The starting design is a 78-residue minibinder that lays two helices against an EthD protein from Paenibacillaceae, covering a site made of helices, strands and loops.

Target sequence: MIVLSFYYKQGIAFNEDYYYKHHIPLVKSEVFKMGVCKYEVKKFVTSADGSVPPYQFSFSLHFHSQKQLDEFFSNPKLKDLQNDVANYYDGNPDVFVEEVTIQEDKPV

Starting binder: NEELEEAEEELRELARQKMMLYAMFRNLFRELMNDKNASAETRRKKLRQLLSFLRVMISYLDRRARRVREELERLRQQ

The predicted pose of the binder on its target:
């Protein structure tokens, strides 16, 4: 499984209301048609030492394989998702491509 | 050799993926320039964000192509 992750830096203007009310609905309407199998939105609560964390939000797109990630990069709707970032964030997100090497769920 | 052919096809596919990303960038740039209602500040912000994202994705595809070329070299030495 491959993950495309976006990290939104602390201290840069972030319109939380627009993000949840407009951007996430756009994500939900499109990304499962673009090869994504799961998405996550995370809000940073604190650093482990209690300090202000370096990010305020993260967003992750999960893909079953490299093929699905390639479909995402080739999808014409990608521009609509990218173009919407300016409506909620004033900076450039830090972007990572990650590979899930081990994933286990506890039995019930 | 099937492994060799698969590696060669992957390199061609990565090149096509790069071209498609550049084409998408050109289209979005055109849309930004034609948006008569956007302020110059808004266009500049969108352009910076687009270039940053494109740089990451192109760098990612370039690193993948490097790994495939290394594998191709290894297979050719067998």
């Amino acid at each position: 499984m491959i993950v495309l992750s976006f990290y939104y830096k602390q201290g840069i203007a972030f319109n939380e209301d627009y993000y949840y009310k407009h951007h996430i609905p756009l994500v939900k309407s499109e990304v499962f048609k673009m090869g994504v199998c799961k998405y996550e939105v995370k809000k940073f609560v604190t650093s482990a030492d209690g300090s202000v964390p370096p990010y305020q939000f993260s967003f992750s797109l999960h893909f079953h394989s490299q093929k699905q990630l390639d479909e995402f990069f080739s999808n014409p709707k990608l521009k609509d998702l990218q173009n919407d970032v300016a409506n909620y964030y004033d900076g450039n997100p830090d972007v990572f491509v990650e590979e899930v090497t081990i994933q286990e769920d506890k039995p019930v | 050799n099937e492994e060799l052919e698969e590696a060669e096809e992957e390199l061609r596919e990565l090149a096509r993926q790069k071209m498609m990303l550049y084409a998408m960038f050109r289209n979005l740039f055109r849309e930004l320039m034609n948006d008569k209602n956007a302020s110059a500040e808004t266009r500049r912000k969108k352009l910076r964000q687009l270039l940053s994202f494109l740089r990451v994705m192109i760098s990612y595809l370039d690193r993948r192509a490097r790994r495939v070329r290394e594998e191709l070299e290894r297979l050719r030495q067998q």

Every structure and every change in binding described here is computed, not measured.

Binder helix 1 runs along the target's D70, F73, K79 and N83. Helix 2 supplies most of the interface. Its F53, V56, M57 and Y60 cover a hydrophobic patch formed by target F6, L69, F73, L78, V95 and V97, while its K45 and Q49 make polar contacts with the target stretch from A86 to G91. Each candidate is made from the best design so far, the parent, and compared with it. Mutations always refer to the binder.

The first candidate is L28M+E31Q. In the parent, L28 rests against target K79 and N83, and E31 forms a salt bridge with that same lysine. Predicted binding is essentially unchanged, so the parent stays. M28 touches target K79 and Q82, while Q31 has no lasting partner. The salt bridge seems dispensable, as exposed ones often are, though the methionine could be masking its loss.

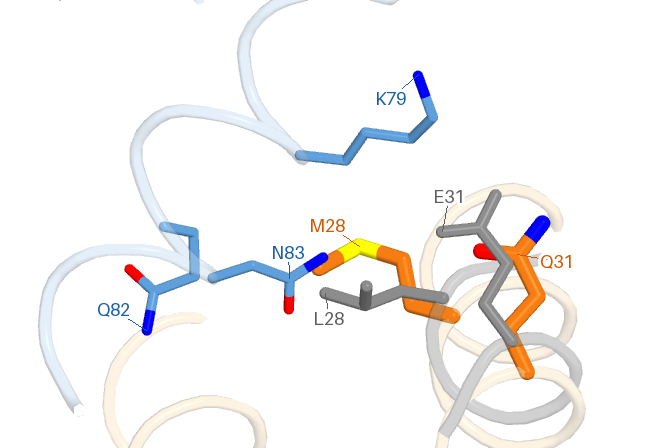
L28M+E31Q beside target K79, Q82 and N83, with old side chains in gray, new ones in orange and target residues in blue. Only one of the repeated predictions is pictured each time, with dashes for its possible hydrogen bonds; the discussion ignores those that don't recur across predictions.

Q49I+F53E changes a glutamine that hydrogen-bonds to the backbone of target A86, Y89 and G91, and a phenylalanine seated on target F6, L78 and Q82. This candidate comes out far behind in the prediction, and it cannot be placed reliably on the target. Either mutation could be responsible: isoleucine has no side-chain hydrogen bonds to offer, and glutamate brings a charge to a largely nonpolar surface.

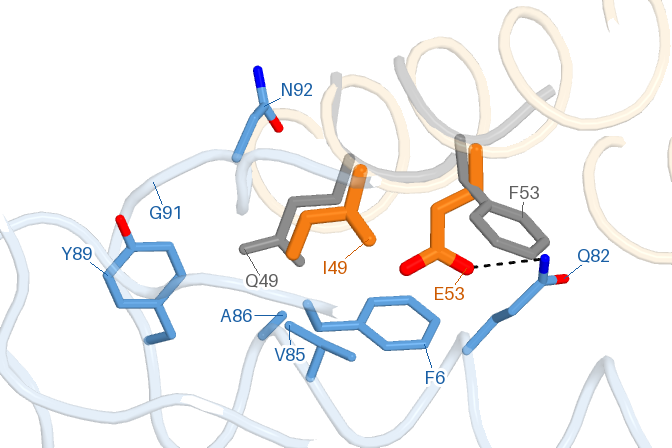
Q49I+F53E with target F6, Q82, A86, Y89 and G91.

In K46F+Y60Q, the outgoing lysine lies against target N83 and A86. The tyrosine hydrogen-bonds to target Q66 and covers L69, F73 and V97. Predicted affinity decreases sharply, again without a dependable binding arrangement. Losing the ring over the hydrophobic patch is a plausible cause, but its effect cannot be separated from that of K46F.

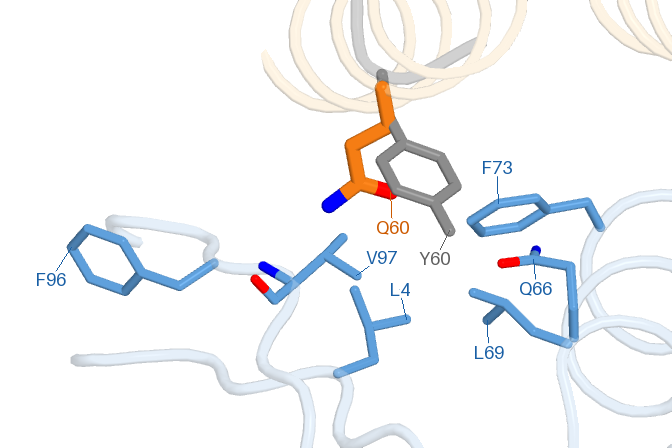
Y60Q laid onto the parent's pose, near target Q66, L69, F73 and V97.

K45R+Y60W replaces the same tyrosine, along with a lysine that pairs with target D90 and hydrogen-bonds to the backbone of target A86. The predicted effect is neutral, and neither mutation is kept. R45 retains the salt bridge but not the backbone bond. W60 covers the same patch and hydrogen-bonds to target D70 instead of Q66, with a few contacts appearing elsewhere. Both substitutions preserve the basic chemistry, which probably explains the tolerance.

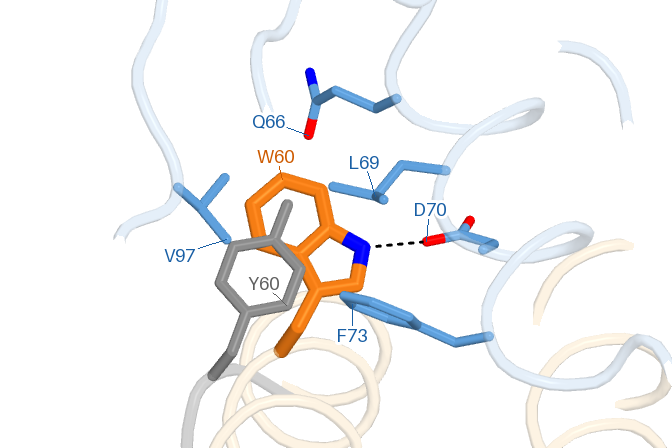
Y60W among target Q66, L69, D70, F73 and V97.

Next is Q17I+S52N, where Q17 leans on target D70 and S52 on target N92. Predicted binding is stronger, and this becomes the parent. I17 still touches target D70 and now reaches F73, while N52 keeps the serine's partner. Extra nonpolar cover for target F73 is an appealing explanation, although neither mutation is tested alone.

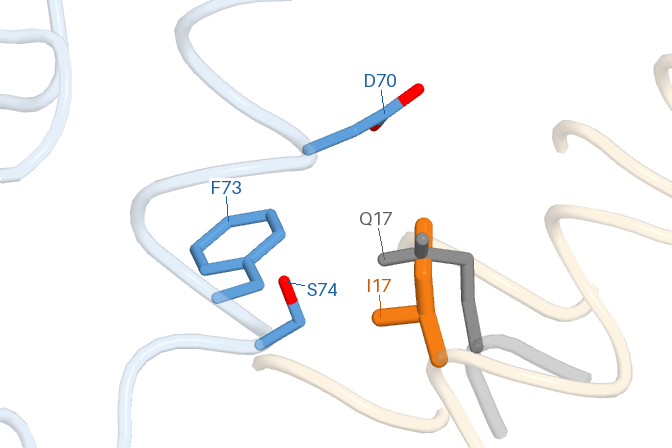
Q17I next to target D70, F73 and S74.

E2R+L61M alters a glutamate with no regular target contact and a leucine that only grazes target F73. The prediction puts it level with the parent, which is retained. R2 stays out of the interface, and M61 settles properly onto target F73. A fuller contact evidently need not bring a predicted gain.

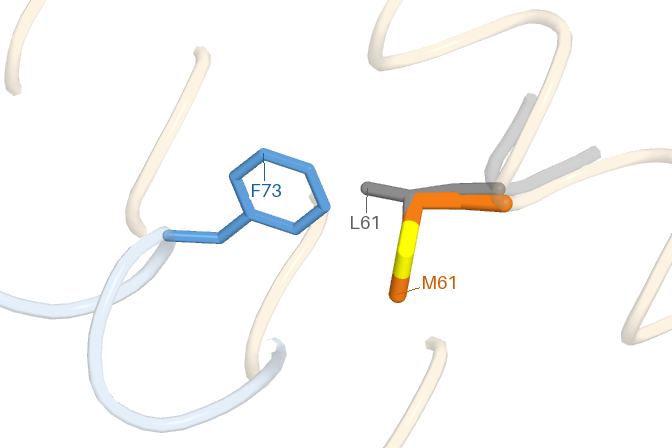
L61M and target F73.

N52Y+F53H+V56F+M57V rewrites the middle of helix 2. In the parent, N52 touches target N92, F53 sits on target F6, L78 and Q82, V56 meets target V95, and M57 meets target F73. The predicted effect is negative. Y52 adds a hydrogen bond to the backbone of target P93, F56 reaches target L4, and V57 stays on target F73. However, H53 trades its contacts with target F6 and L78 for a hydrogen bond to Q82, and binder E10 and E13 end up near target D70 and E71. Lost hydrophobic contact and repulsion between acids may outweigh the additions.

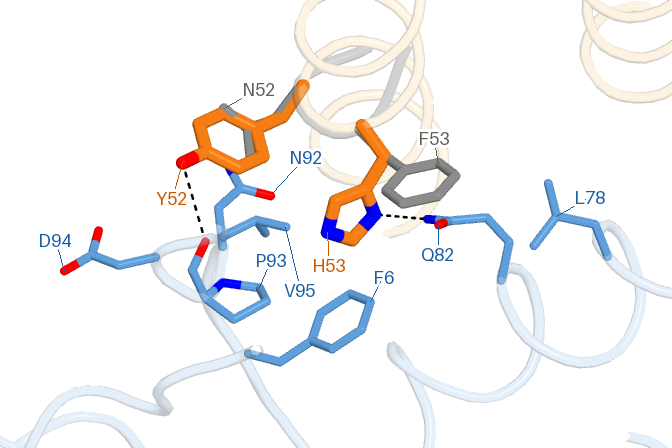
F53H and N52Y with target F6, L78, Q82, N92 and P93.

L21P+L28F+K46R+Y60V involves both helices. Beforehand, L21 brushes target F73 and L78, L28 rests on target K79, K46 on target A86, and Y60 occupies its patch beside target Q66. Predicted binding is much weaker. F28 spreads across target K79, Q82 and N83, and R46 bonds to the backbone of target N83. But P21 makes no lasting contact, and V60 loses the bond to target Q66 while still touching the patch. Proline probably disturbs helix 1, and valine offers much less surface than an aromatic ring.

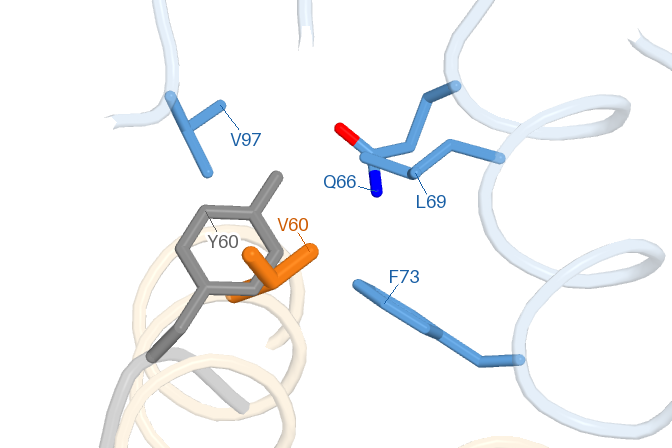
Y60V facing target Q66, L69, F73 and V97.

With L50P+F53M, the residues replaced are a leucine that skims target Q82 and the phenylalanine on target F6, L78 and Q82. The candidate comes out behind in the prediction. P50 sits against target Q82, and M53 touches target F6, Q82 and V95 but not L78. Binder R48 gains a salt bridge to target D90, while K45 loses its hold on target A86. A proline distorting helix 2 could explain that shift, and the missing ring may add to the cost.

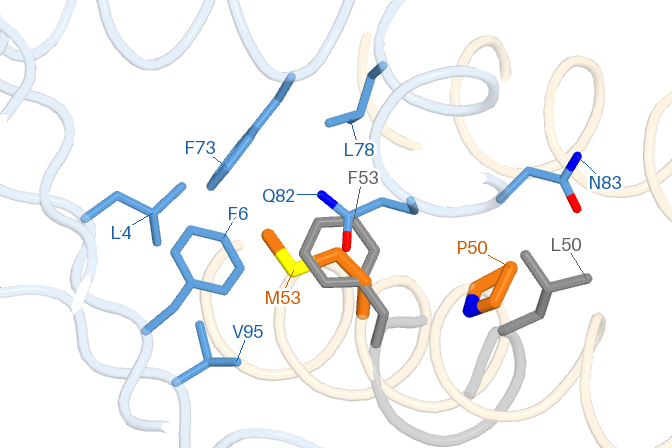
F53M and L50P near target F6, L78, Q82 and V95.

L21I+K45Y swaps the leucine lightly touching target F73 and L78, and the lysine that engages target A86 and D90. The predicted effect is strongly negative. I21 contacts target F73, and Y45 hydrogen-bonds to target Y89 and D90, but the salt bridge is gone. Binder Q49 also loses contacts with target Q82 and V85. Since arginine is tolerated at position 45, the lost charge or the bulky ring is a reasonable suspect, though L21I may contribute.

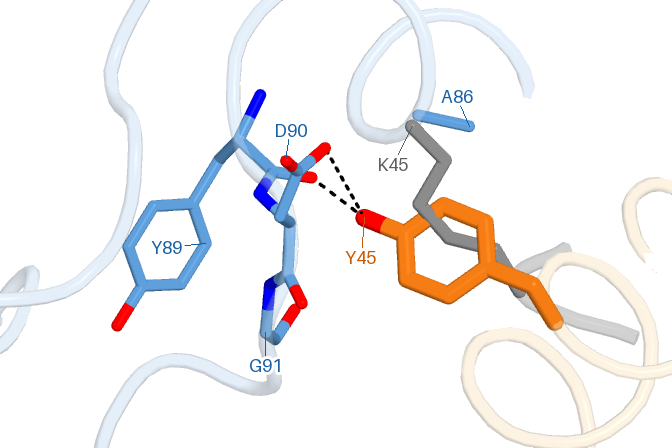
K45Y alongside target A86, Y89, D90 and G91.

In K18R+M57A, the lysine has no settled target partner and the methionine lies on target F73. Predicted affinity hardly moves, so the parent is unchanged. R18 remains out of contact, and even the small A57 touches target F73. Binder M24 and F25 pick up target P76 and L78, respectively, while Y60 loses its bond to target Q66. Position 57 appears not to need a long side chain.

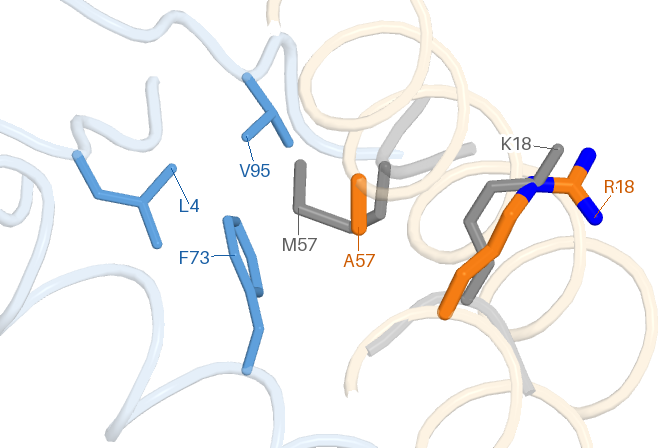
M57A and K18R with target L4, F73 and V95.

R48N+Q49M replaces an arginine at the fringe of target D90 and N92, and the glutamine bonded to the backbone of target A86, Y89 and G91. Here predicted affinity decreases. N48 remains marginal. M49 still lies against target V85 and A86, and its own backbone still bonds to target Q82, but the bonds to the target backbone vanish. That suggests the glutamine's amide does work that a similarly sized nonpolar group cannot, in keeping with the candidate containing Q49I.

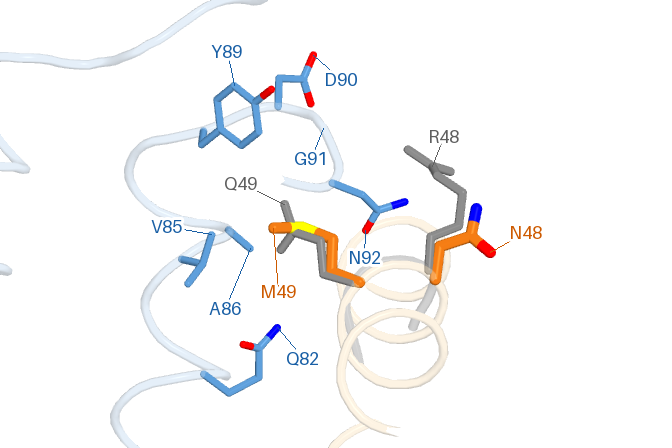
Q49M and R48N beside target Q82, A86, Y89, G91 and N92.

M24E+K45R+F53N+M57W changes the methionine on target L78 and K79, the lysine paired with target D90, the phenylalanine over target F6 and L78, and the methionine on target F73. It falls far behind the parent in the prediction, with no trustworthy pose from which to read contacts. K45R has been tolerated before, so suspicion falls more on a small polar residue at 53, a new charge at 24 or crowding at 57.

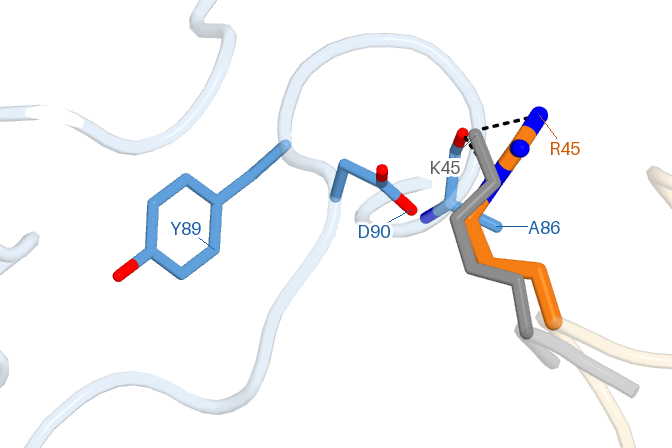
K45R near target A86, Y89 and D90.

In T42M+R43K+V56I+L61M, the original T42 and R43 make no persistent target contact, V56 touches target V95, and L61 just reaches target F73. Predicted affinity increases, and all four mutations pass into the new parent. M42 grazes target A86 and N87, K43 stays clear, I56 remains on target V95, and M61 lies against target F73. Slightly fuller nonpolar packing may add up, but the contacts do not single out a cause, and L61M gave no predicted gain when paired with E2R.

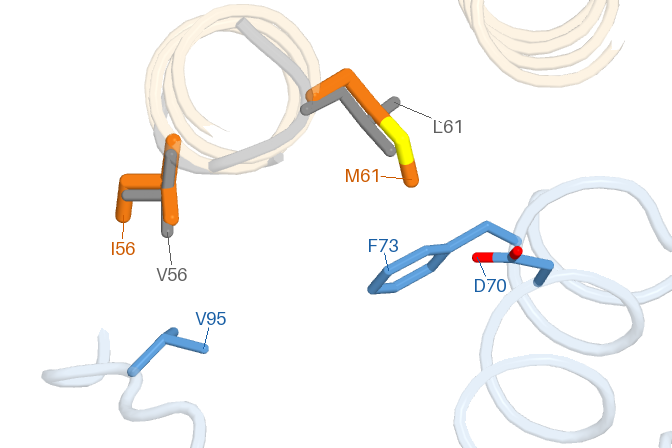
V56I and L61M with target D70, F73 and V95.

R48Q+F53K+I56P+M57E acts on an arginine that skims target N92 and on the hydrophobic group covering target F6, L78, V95 and F73. Predicted binding is far weaker, and no convincing placement emerges. The likely trouble is that two charges now face a nonpolar surface, with a proline interrupting the helix between them.

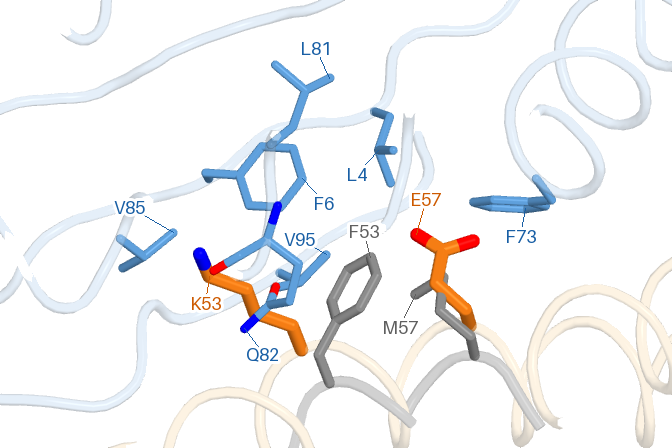
F53K and M57E laid onto the parent's pose, near target F6, F73, Q82 and V95.

M24T+M57A shortens two methionines. In this parent, M24 lies along target S74, N75 and P76, and M57 on target F73. The candidate comes out ahead in the prediction and takes over as parent. T24 contacts target P76 and K79, and A57 keeps target F73. Elsewhere, binder F25 gains target L78, L28 gains target Q82, and K46 hydrogen-bonds to target N83. Smaller side chains may let the helices settle closer. M57A was neutral alongside K18R on an earlier parent, so the gain could reflect M24T, the pairing or the changed background.

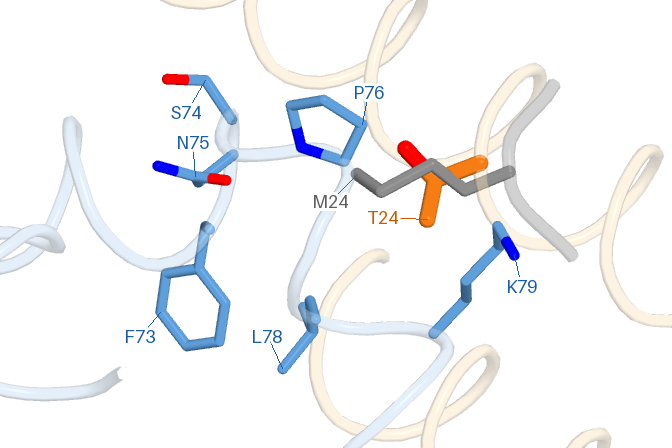
M24T among target S74, N75, P76 and K79.

M20L+R48N+N52S+Y60T replaces M20 on target S74, R48 at the edge of target D90 and N92, N52 on target N92, and Y60 on target Q66, L69, F73 and V97. Predicted affinity drops steeply, so the parent stands. L20 and S52 keep their partners, and N48 stays peripheral. T60, however, retains only a faint contact with target V97, and binder L21 loses target F73. Uncovering that patch is the most likely cause, consistent with the other candidates that lack a ring at 60.

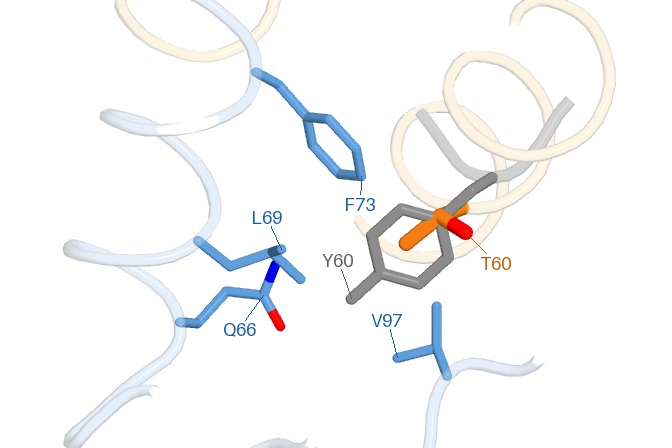
Y60T opposite target Q66, L69, F73 and V97.

The best design overall carries Q17I+M24T+T42M+R43K+S52N+V56I+M57A+L61M. Its predicted binding is much stronger than that of the starting design, and its interface is modelled with confidence.

Final binder: NEELEEAEEELRELARIKMMLYATFRNLFRELMNDKNASAEMKRKKLRQLLNFLRIAISYMDRRARRVREELERLRQQ

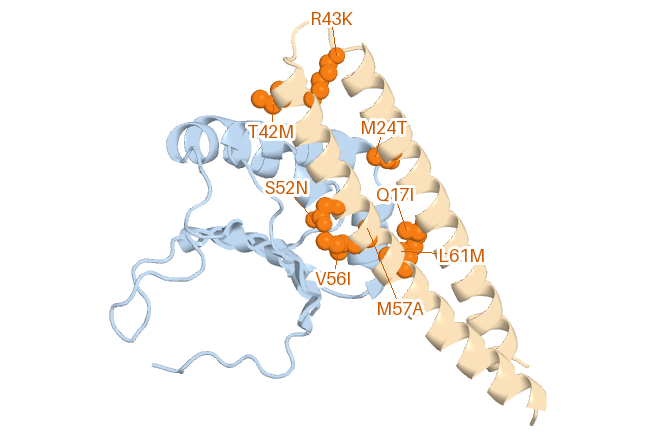
The whole final complex, with the target in pale blue, the binder in pale orange and side chains that differ from the start as orange spheres.

For this target, the predictions favor a binder with two aromatic anchors on helix 2: phenylalanine at 53, over target F6, F73 and L78, and a large ring at 60, tyrosine or tryptophan, over target L69, F73 and V97. Beside them they favor a polar grip, with glutamine at 49 bonding to the backbone of target A86, Y89 and G91, and a positive residue at 45 facing target D90. Because the mutations come in groups, these assignments are inferences from recurring patterns.

Around that core, the favored combination has isoleucine at 17 and 56, methionine at 61, and compact residues at 24 and 57, which may leave room for helix 1 to meet target L78 and Q82. The predictions argue against charged or polar replacements at 53, small side chains at 60, nonpolar ones at 49, and proline within either helix. New contacts at the edges do not rescue predicted binding in any candidate that gives up an anchor.